Mutating a minibinder against a cytochrome c family protein

The target was a mono/diheme cytochrome c family protein from Pseudoxanthomonas.

Target sequence: MGASGQAADAVPFTAQQSAQGARVYAQHCAACHGQQLEGFSGPVLAGPAFYGREMGVPLHATFQYMAREMPVGRPGSLRREDYAALMALILEKNGYPAGDVALDYDTALHADAPLYFHRP

Starting binder sequence: QLKDYFNPPKSKIEVLEKLVKVLKKNGLKDAKLIYGPLPLSVTVNGKHLNLSDEEIKELKEKFKKGDKKYIMKKVEKAKEIAERQ

The predicted pose of the binder on its target:
Amino acid sequence: MGASGQAADAVPFTAQQSAQGARVYAQHCAACHGQQLEGFSGPVLAGPAFYGREMGVPLHATFQYMAREMPVGRPGSLRREDYAALMALILEKNGYPAGDVALDYDTALHADAPLYFHRP
Amino acid sequence: QLKDYFNPPKSKIEVLEKLVKVLKKNGLKDAKLIYGPLPLSVTVNGKHLNLSDEEIKELKEKFKKGDKKYIMKKVEKAKEIAERQ
């Protein structure tokens, strides 16, 4: 019986999804958000300056915003699986564990799990 | 919609507003507080300062103490960020 966090914090995604997210990110996002998600002209997406645990922001809120508004020059233009892959990358870089179940677009649209940086 | 989920503590807002005022007094007139669907942040020349919660807590204490050296170090860092690219 694994205890990789509370059920409310569990978000399914795979390492393969995160790797796909990294490719999409490098192509469409890194110029504004930094090569390591550290922020620049766009806000930080991972790390100590990202959301803290007490903010309580649900994952679906960030995902819905990203899927609707990003990339800035071409909002909503990526494939649904690419947005899910980008979210998987953000989760991995914020310390969420990967697993065997892929994150799909519709799951991400409704996920109540809090999105925040897990300190090492 | 998304903004309904972003309700940062008023004490963090007040600290960052004080920082914005200091930045403007020191020549960064376009400094502004950004909040809404994205993490609470301050921008200068369109670039994010990316302050962690721990840094914001420290800044609050330094404002309370009137630690001008610390505050001016933050101003100099912000000037460096504003001039990137």
């Amino acid at each position: 019986m694994g205890a990789s966090g509370q059920a409310a914090d569990a978000v399914p995604f795979t390492a393969q999804q995160s790797a796909q997210g990294a490719r999409v990110y490098a192509q469409h996002c890194a110029a504004c958000h930094g090569q390591q998600l550290e922020g620049f002209s766009g806000p930080v997406l991972a790390g100590p300056a990202f959301y803290g645990r007490e903010m309580g922001v649900p994952l679906h809120a960030t995902f819905q915003y990203m899927a609707r508004e990003m990339p800035v020059g071409r909002p909503g233009s990526l494939r649904r699986e690419d947005y899910a892959a980008l979210m998987a990358l953000i989760l991995e870089k914020n310390g969420y564990p990967a697993g065997d179940v892929a994150l799909d677009y519709d799951t991400a649209l409704h996920a109540d799990a809090p999105l925040y940086f897990h300190r090492p | 919609q998304l903004k309904d989920y972003f309700n940062p503590p008023k004490s963090k807002i007040e600290v960052l507003e004080k920082l914005v005022k200091v930045l403007k007094k020191n020549g960064l007139k376009d400094a502004k507080l950004i909040y809404g669907p994205l993490p609470l942040s301050v921008t200068v020349n369109g670039k994010h300062l990316n302050l962690s919660d721990e840094e914001i807590k420290e800044l609050k204490e330094k404002f309370k103490k009137g630690d001008k050296k610390y505050i001016m170090k933050k101003v100099e860092k912000a000037k460096e960020i504003a001039e990137r690219q």

Every structure and outcome here was predicted by computer, and none has been tested by experiment.

Consider Tyr5Val. Relative to the starting design, the binder's predicted affinity was lowered. Tyr5, in the binder's N-terminal loop, had rested against the target's Pro58, His60 and Ala61, and with valine the model could not place the binder reliably. A short, branched side chain probably could not cover the same surface as the ring.

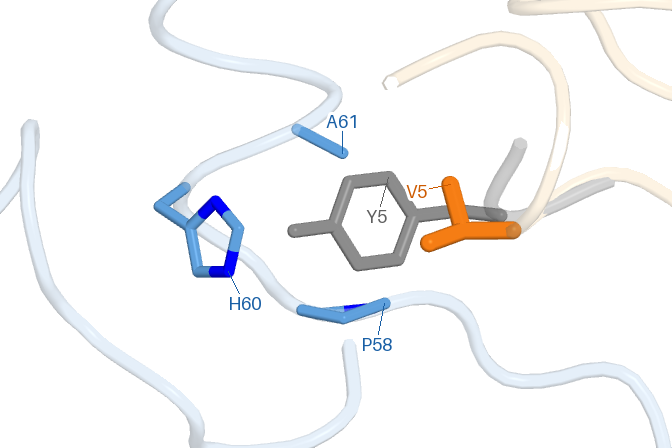
Tyr5Val beside the target's Pro58, His60 and Ala61, with the old side chain in gray, the new one in orange and target residues in blue. Here and below, any dashes link polar atoms that lie close in one sampled model; a bond that most other predictions lack is treated as absent in the text.

The Glu54Pro mutant was predicted to engage the target less strongly than the starting design did. The binder's Glu54, in its second helix, had formed a salt bridge with the target's Arg119. Proline still touched that arginine but had no charge to offer it. A second salt bridge, from the binder's Lys12 to the target's own Glu54, also disappeared. The lost charge pairs may explain the result, although proline can also disturb a helix.

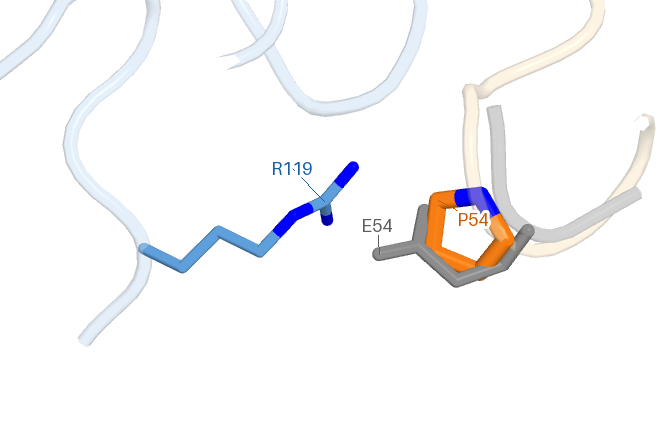
Glu54Pro with the target's Arg119.

Next came Phe6Tyr, and the computed verdict was neutral. In the binder's N-terminal loop, Phe6 had lain against the target's Tyr51 and Val57, whereas tyrosine lay against Met55. The ring seems to have traded one hydrophobic contact for another, and the starting design remained the best so far.

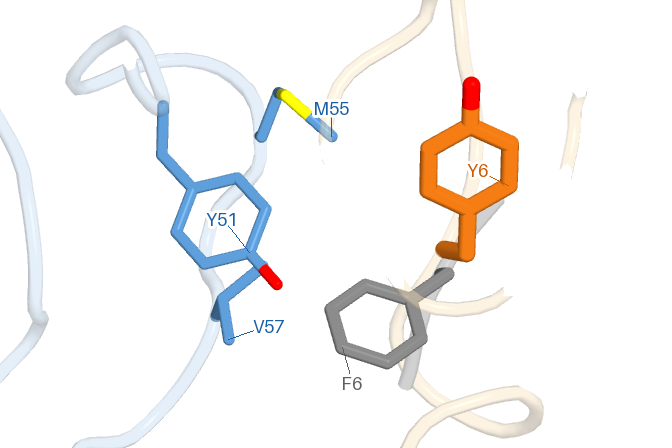
Phe6Tyr with the target's Tyr51, Met55 and Val57.

On the prediction for Lys47Ser, binding would be much weaker. Lys47, on the binder's third strand, had leaned on the target's Phe40, and the mutant had no dependable bound arrangement. Lysine has a long hydrocarbon stem that can lie along an aromatic ring, and serine may have been too short to replace it.

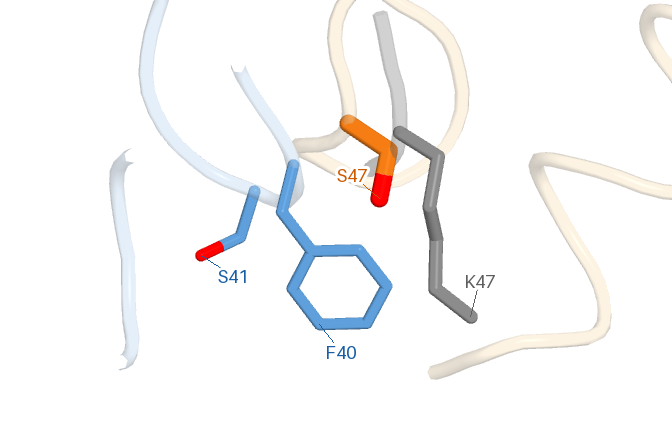
Lys47Ser near the target's Phe40 and Ser41.

The binder was then changed by Pro8Phe. What followed for predicted binding was severe impairment. The binder's Pro8 had touched the target's Met55, and with phenylalanine the placement of the binder became uncertain. Methionine usually suits an aromatic neighbor, so the trouble may have been the extra bulk, or the loss of proline's restraint on the loop.

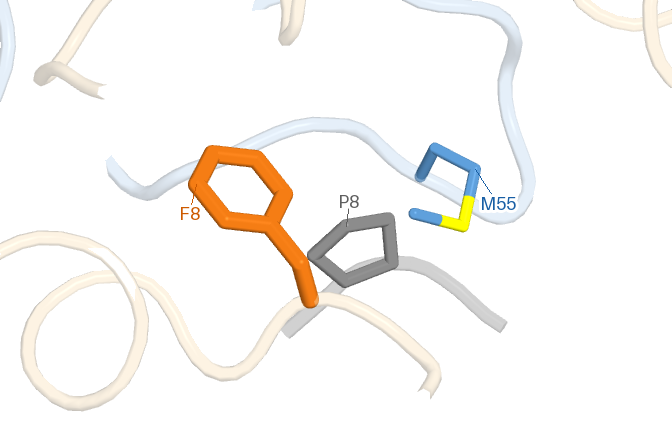
Pro8Phe with the target's Met55.

Now consider Lys47Tyr. Against the starting design, modelled affinity fell. An aromatic ring at this binder position might in principle have stacked on the target's Phe40, where the lysine had lain, but no trustworthy complex emerged. Evidently size alone did not make up for lysine.

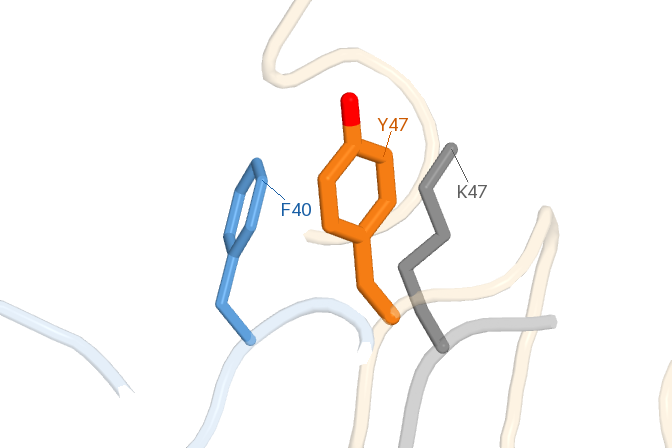
Lys47Tyr with the target's Phe40.

The Asn50Trp+Ser52Tyr mutant was expected to hold the target far less strongly than the starting design did. In the loop after the binder's third strand, Asn50 had made a hydrogen bond to the backbone of the target's Glu38, and Ser52 had touched the target's Pro48. The model found no convincing way to seat the mutant. Two large rings may have crowded this loop, but neither could be blamed individually.

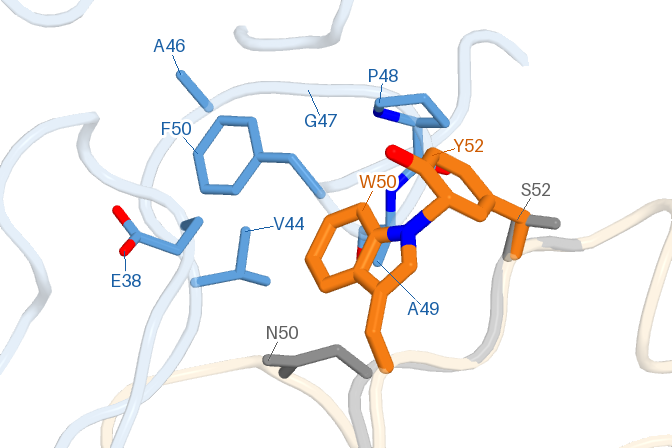
Asn50Trp+Ser52Tyr laid onto the earlier design's pose, with the target's Glu38, Val44 and the stretch from Ala46 to Phe50.

For Ile34Phe+Asn50Ser, the computed verdict was a large gain. Ile34, on the binder's first strand, had made no lasting contact with the target, but phenylalanine reached the target's Pro43. Ser50 gave up the asparagine's hydrogen bond to the target's Glu38 and settled against its Val44.

Elsewhere, the binder's Leu2 picked up the target's Val57 and Thr62, and its His48 picked up Ser41. The binder's Phe6 left the target's Val57, and the Lys12 salt bridge was lost, so that bridge was apparently dispensable. A closer fit around the target's Pro43 and Val44 could explain the gain, though the two mutations could not be credited separately. Both were carried forward in what was now the best design so far.

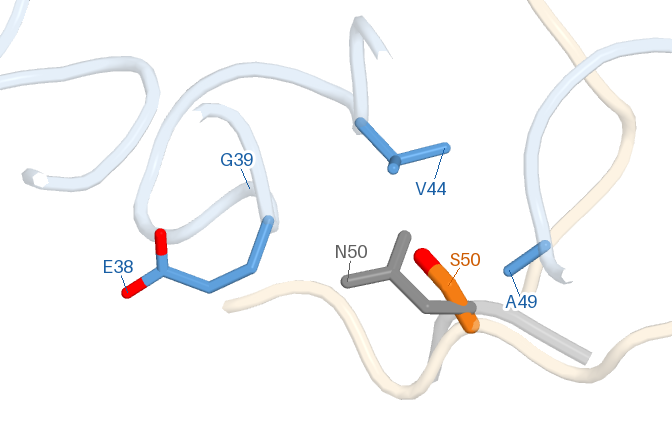
Asn50Ser with the target's Glu38, Gly39, Val44 and Ala49.

By prediction, His48Ser+Ser52Asn would make binding much weaker than in the best design so far. His48, on the binder's third strand, had made a backbone-to-backbone hydrogen bond with the target's Phe40 while lying along Ser41, Gly42 and Pro43. The binder's Ser52 had touched the target's Pro48. The mutant could not be positioned with any certainty. Serine can make the same backbone bond, so losing the histidine ring was a plausible cause, but the asparagine may also have mattered.

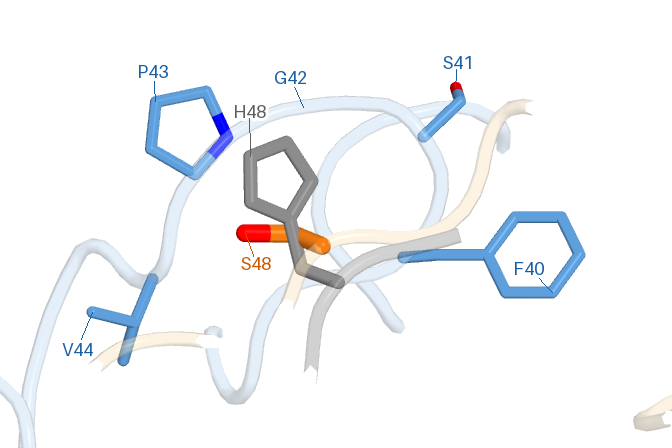
His48Ser along the target's Phe40, Ser41, Gly42, Pro43 and Val44.

The best design so far was then changed by Tyr5Val, and what followed for modelled binding was heavy impairment. Here the binder's tyrosine had spanned the target's Val57, Pro58, His60 and Ala61, while valine only grazed Ala61. The binder's Leu2 also lost the target's Val57 and Thr62. New contacts from the binder's Phe6, and a backbone hydrogen bond from its Leu38 to the target's Tyr51, did not compensate. Valine had now cost predicted binding in two backgrounds, suggesting a need for the broad ring.

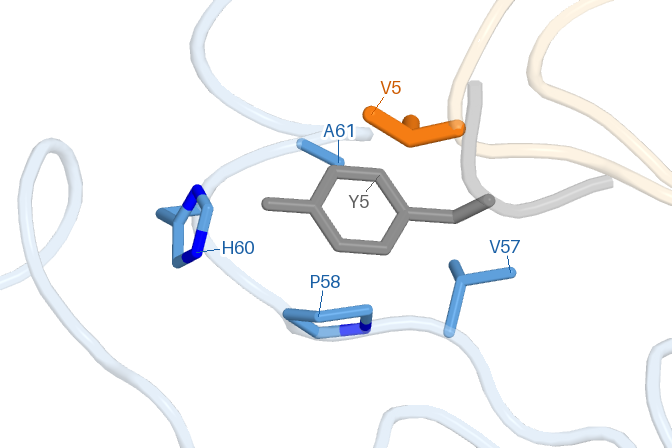
Tyr5Val with the target's Val57, Pro58, His60 and Ala61.

Take Pro8Tyr. Relative to the best design so far, predicted affinity dropped sharply. Proline had only brushed the target's Met55, and tyrosine did no more. The binder's Leu2 lost the target's Val57 and Thr62, while its Leu38 gained Leu45. With both aromatic replacements faring badly, proline's value may have lain in shaping the N-terminal loop.

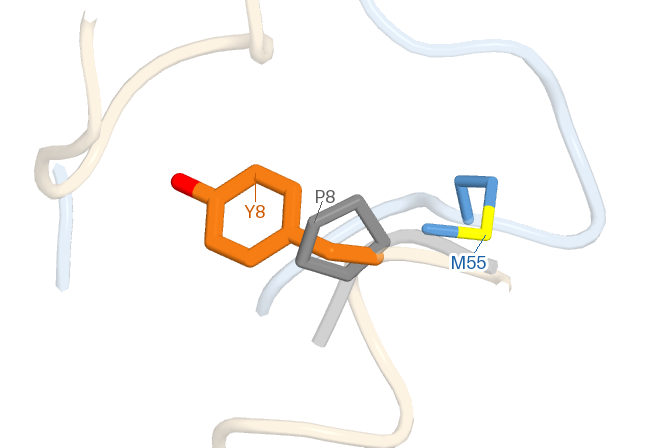
Pro8Tyr with the target's Met55.

The Lys47Ala mutant bound far less strongly, in the model, than the best design so far did. Alanine removed most of the side chain that had rested on the target's Phe40, and, as with serine, no reliable complex was found.

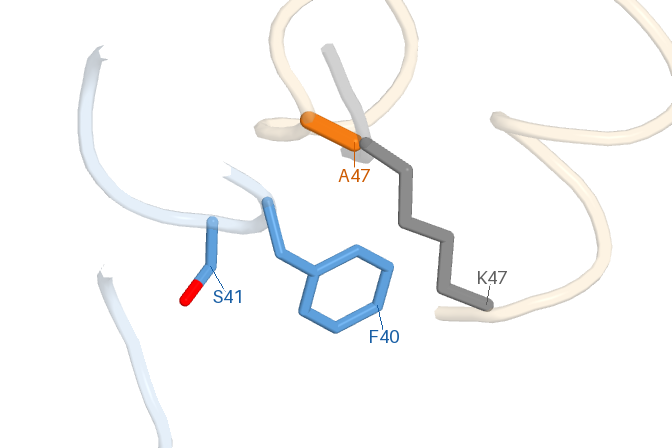
Lys47Ala near the target's Phe40 and Ser41.

Then came Lys47Leu, and the predicted verdict was a large loss. Leucine kept the contact with the target's Phe40 and added Ser41. Farther off, the binder's Phe6 and Leu38 gained the target's Val57 and Leu45, while its Leu2 lost Val57 and Thr62. Touching Phe40 was therefore not enough. Since serine, tyrosine, alanine and leucine all fell short, lysine's flexible reach or its charge may have mattered, though the contacts did not settle which.

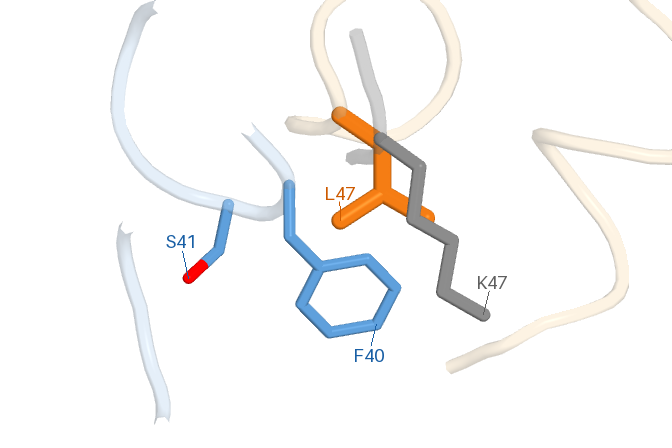
Lys47Leu with the target's Phe40 and Ser41.

On the prediction for Val15Ala, binding would be stronger. Neither valine nor alanine at this position in the binder's first helix made steady contact with the target. The binder's Leu2 even lost the target's Val57, and its Pro37 lost Tyr65, so the contacts did not explain the gain. Alanine favors helices more than valine does and may have helped the binder's own fold. The mutation was kept, giving a new best design so far.

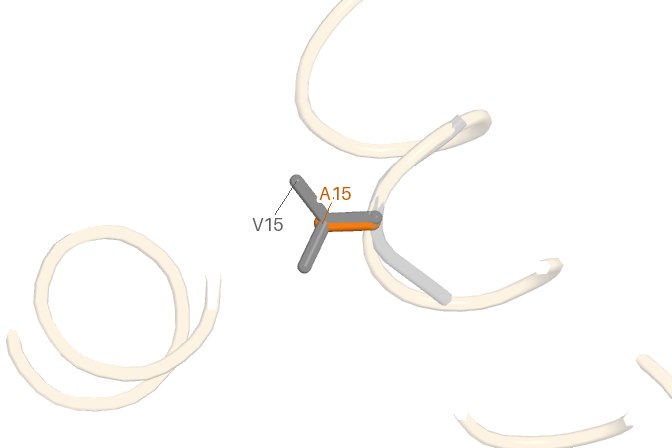
Val15Ala, with no target residue close enough to be drawn.

That design was changed by Leu2Met+Arg84Gln, and the computed consequence for binding was serious impairment. Near the binder's N-terminus, Leu2 had touched the target's Ala61 and Tyr65, but methionine kept only Tyr65. Near the other end, glutamine sat against the target's Phe40, which Arg84 had only skimmed. The binder's Tyr5 lost the target's Val57, and its Leu38 gained Tyr65. A looser fit at the N-terminus was one possible cause, but the removal of arginine's charge could not be excluded.

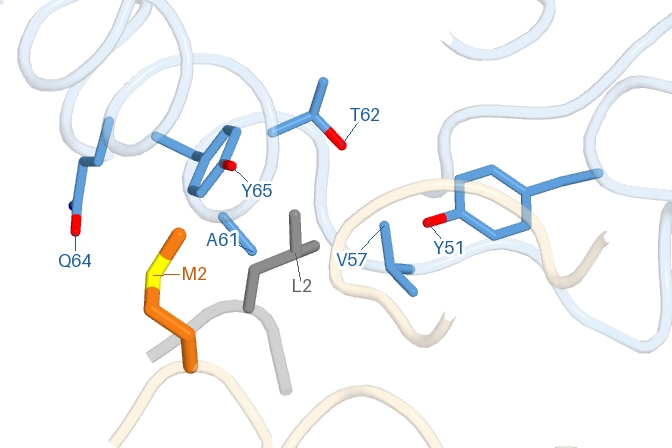
Leu2Met with the target's Tyr51, Val57, Ala61, Thr62, Gln64 and Tyr65.

Consider Glu54Val+Arg84Tyr. Expected affinity was greatly lowered relative to the best design so far, and the binder's placement was left in doubt. Valine at binder position 54 could not form the salt bridge to the target's Arg119, and tyrosine replaced an arginine that had lightly touched the target's Phe40. The result agreed with Glu54Pro in suggesting that the acid mattered, although the second mutation clouded the comparison.

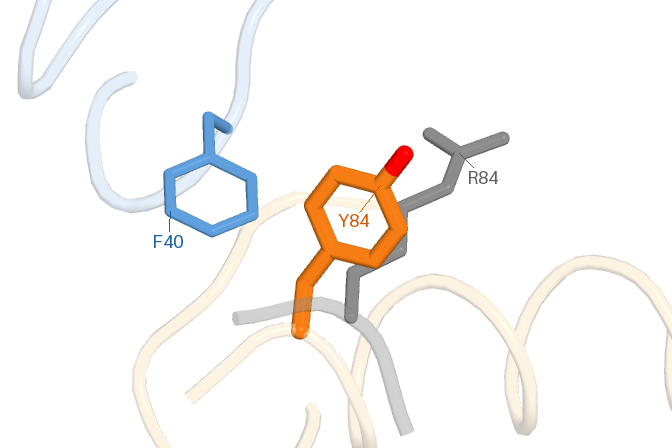
Arg84Tyr with the target's Phe40.

The Pro39Trp mutant was predicted to engage the target more strongly than the best design so far did. In the binder's loop, Pro39 had lain against the target's Val44, Phe50 and Tyr51. Tryptophan instead spanned the target's Pro43 and Tyr65, and its neighbors rearranged. The backbone hydrogen bond to the target's Tyr51 passed from the binder's Pro37 to its Leu38, which also gained Ala61, while Pro37 regained Tyr65. The binder's Phe34 let go of the target's Pro43, and its Tyr5 let go of Val57.

The wide indole ring probably helped by bridging a target loop and a target helix with one hydrophobic surface. This mutant became the best design so far.

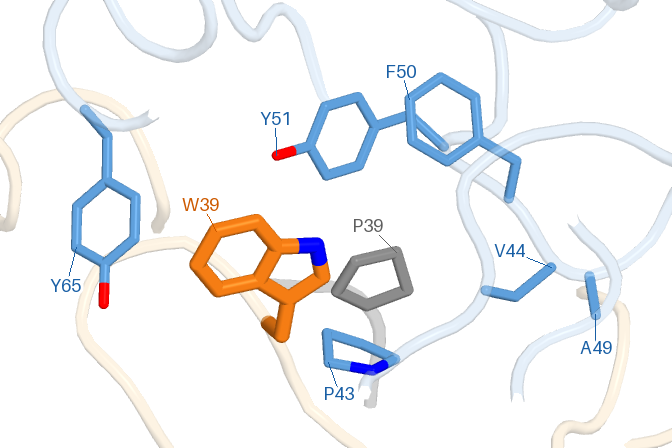
Pro39Trp with the target's Pro43, Val44, Ala49, Phe50, Tyr51 and Tyr65.

For Leu38Phe+His48Trp, the modelled verdict was a large loss. Phenylalanine kept the binder loop's backbone bond to the target's Tyr51 and its contacts with Ala61 and Tyr65. Tryptophan kept all of histidine's contacts and added a hydrogen bond to the backbone of the target's Ser41. Yet the binder's Leu2 lost the target's Ala61, and its Phe6 lost Tyr51. The added bulk may have nudged the N-terminal loop aside, though either mutation could have been responsible.

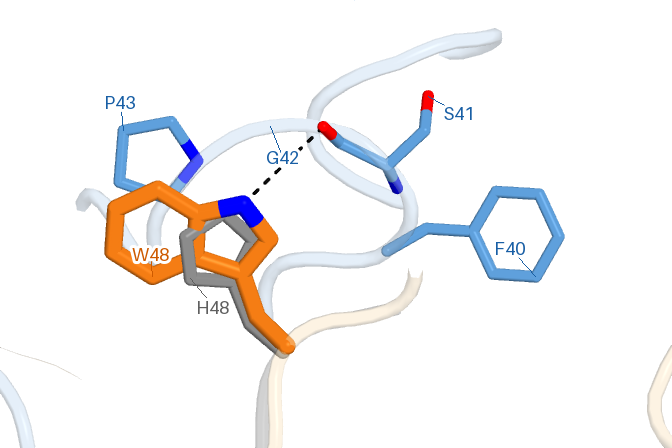
His48Trp with the target's Phe40, Ser41, Gly42 and Pro43.

The best design overall therefore carried Val15Ala+Ile34Phe+Pro39Trp+Asn50Ser. It was predicted to bind far better than the starting design, and its interface was modelled with confidence.

Final binder sequence: QLKDYFNPPKSKIEALEKLVKVLKKNGLKDAKLFYGPLWLSVTVNGKHLSLSDEEIKELKEKFKKGDKKYIMKKVEKAKEIAERQ

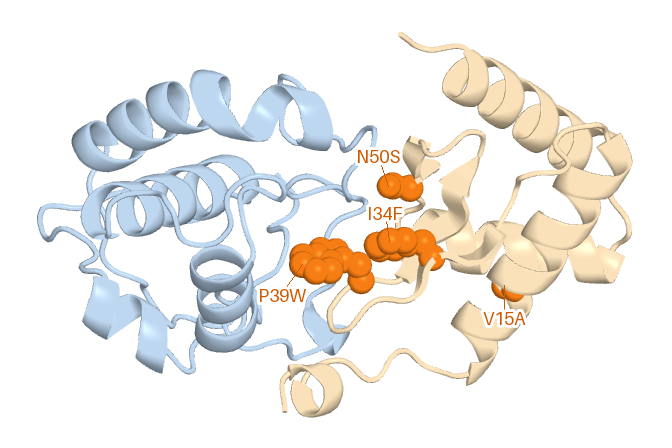
The whole final complex, with the target in pale blue, the binder in pale orange and the side chains that differ from the start as orange spheres.

So what did this target want from a binder? The predictions favored hydrophobic and aromatic cover for the target's surface from Tyr51 to Tyr65. The binder's Tyr5 supplied a broad ring over Pro58, His60 and Ala61, and its Leu2 and Leu38 met Ala61 and Tyr65. Binder position 6 accepted phenylalanine or tyrosine, position 8 did best as proline, and position 39 gained from a tryptophan reaching the target's Pro43 and Tyr65.

Along the target's loop from Phe40 to Pro48, the predictions favored the binder's Lys47 against Phe40, its His48 paired with that residue's backbone, and small serines at binder positions 50 and 52, although the evidence for histidine and the serines came from double mutants. The same caution applied to Phe34, which arrived with Ser50 and ended without a steady target contact. An acid at binder position 54, facing the target's Arg119, was also preferred, as was alanine at position 15, away from the interface.

The predictions argued against shrinking the binder's Tyr5, replacing its Lys47, removing the charge of its Glu54 or putting an aromatic ring at position 8. They also disfavored paired large rings at binder positions 50 and 52, or at 38 and 48. Extra bulk paid off only in particular places, and a new local contact was no guarantee of stronger predicted binding.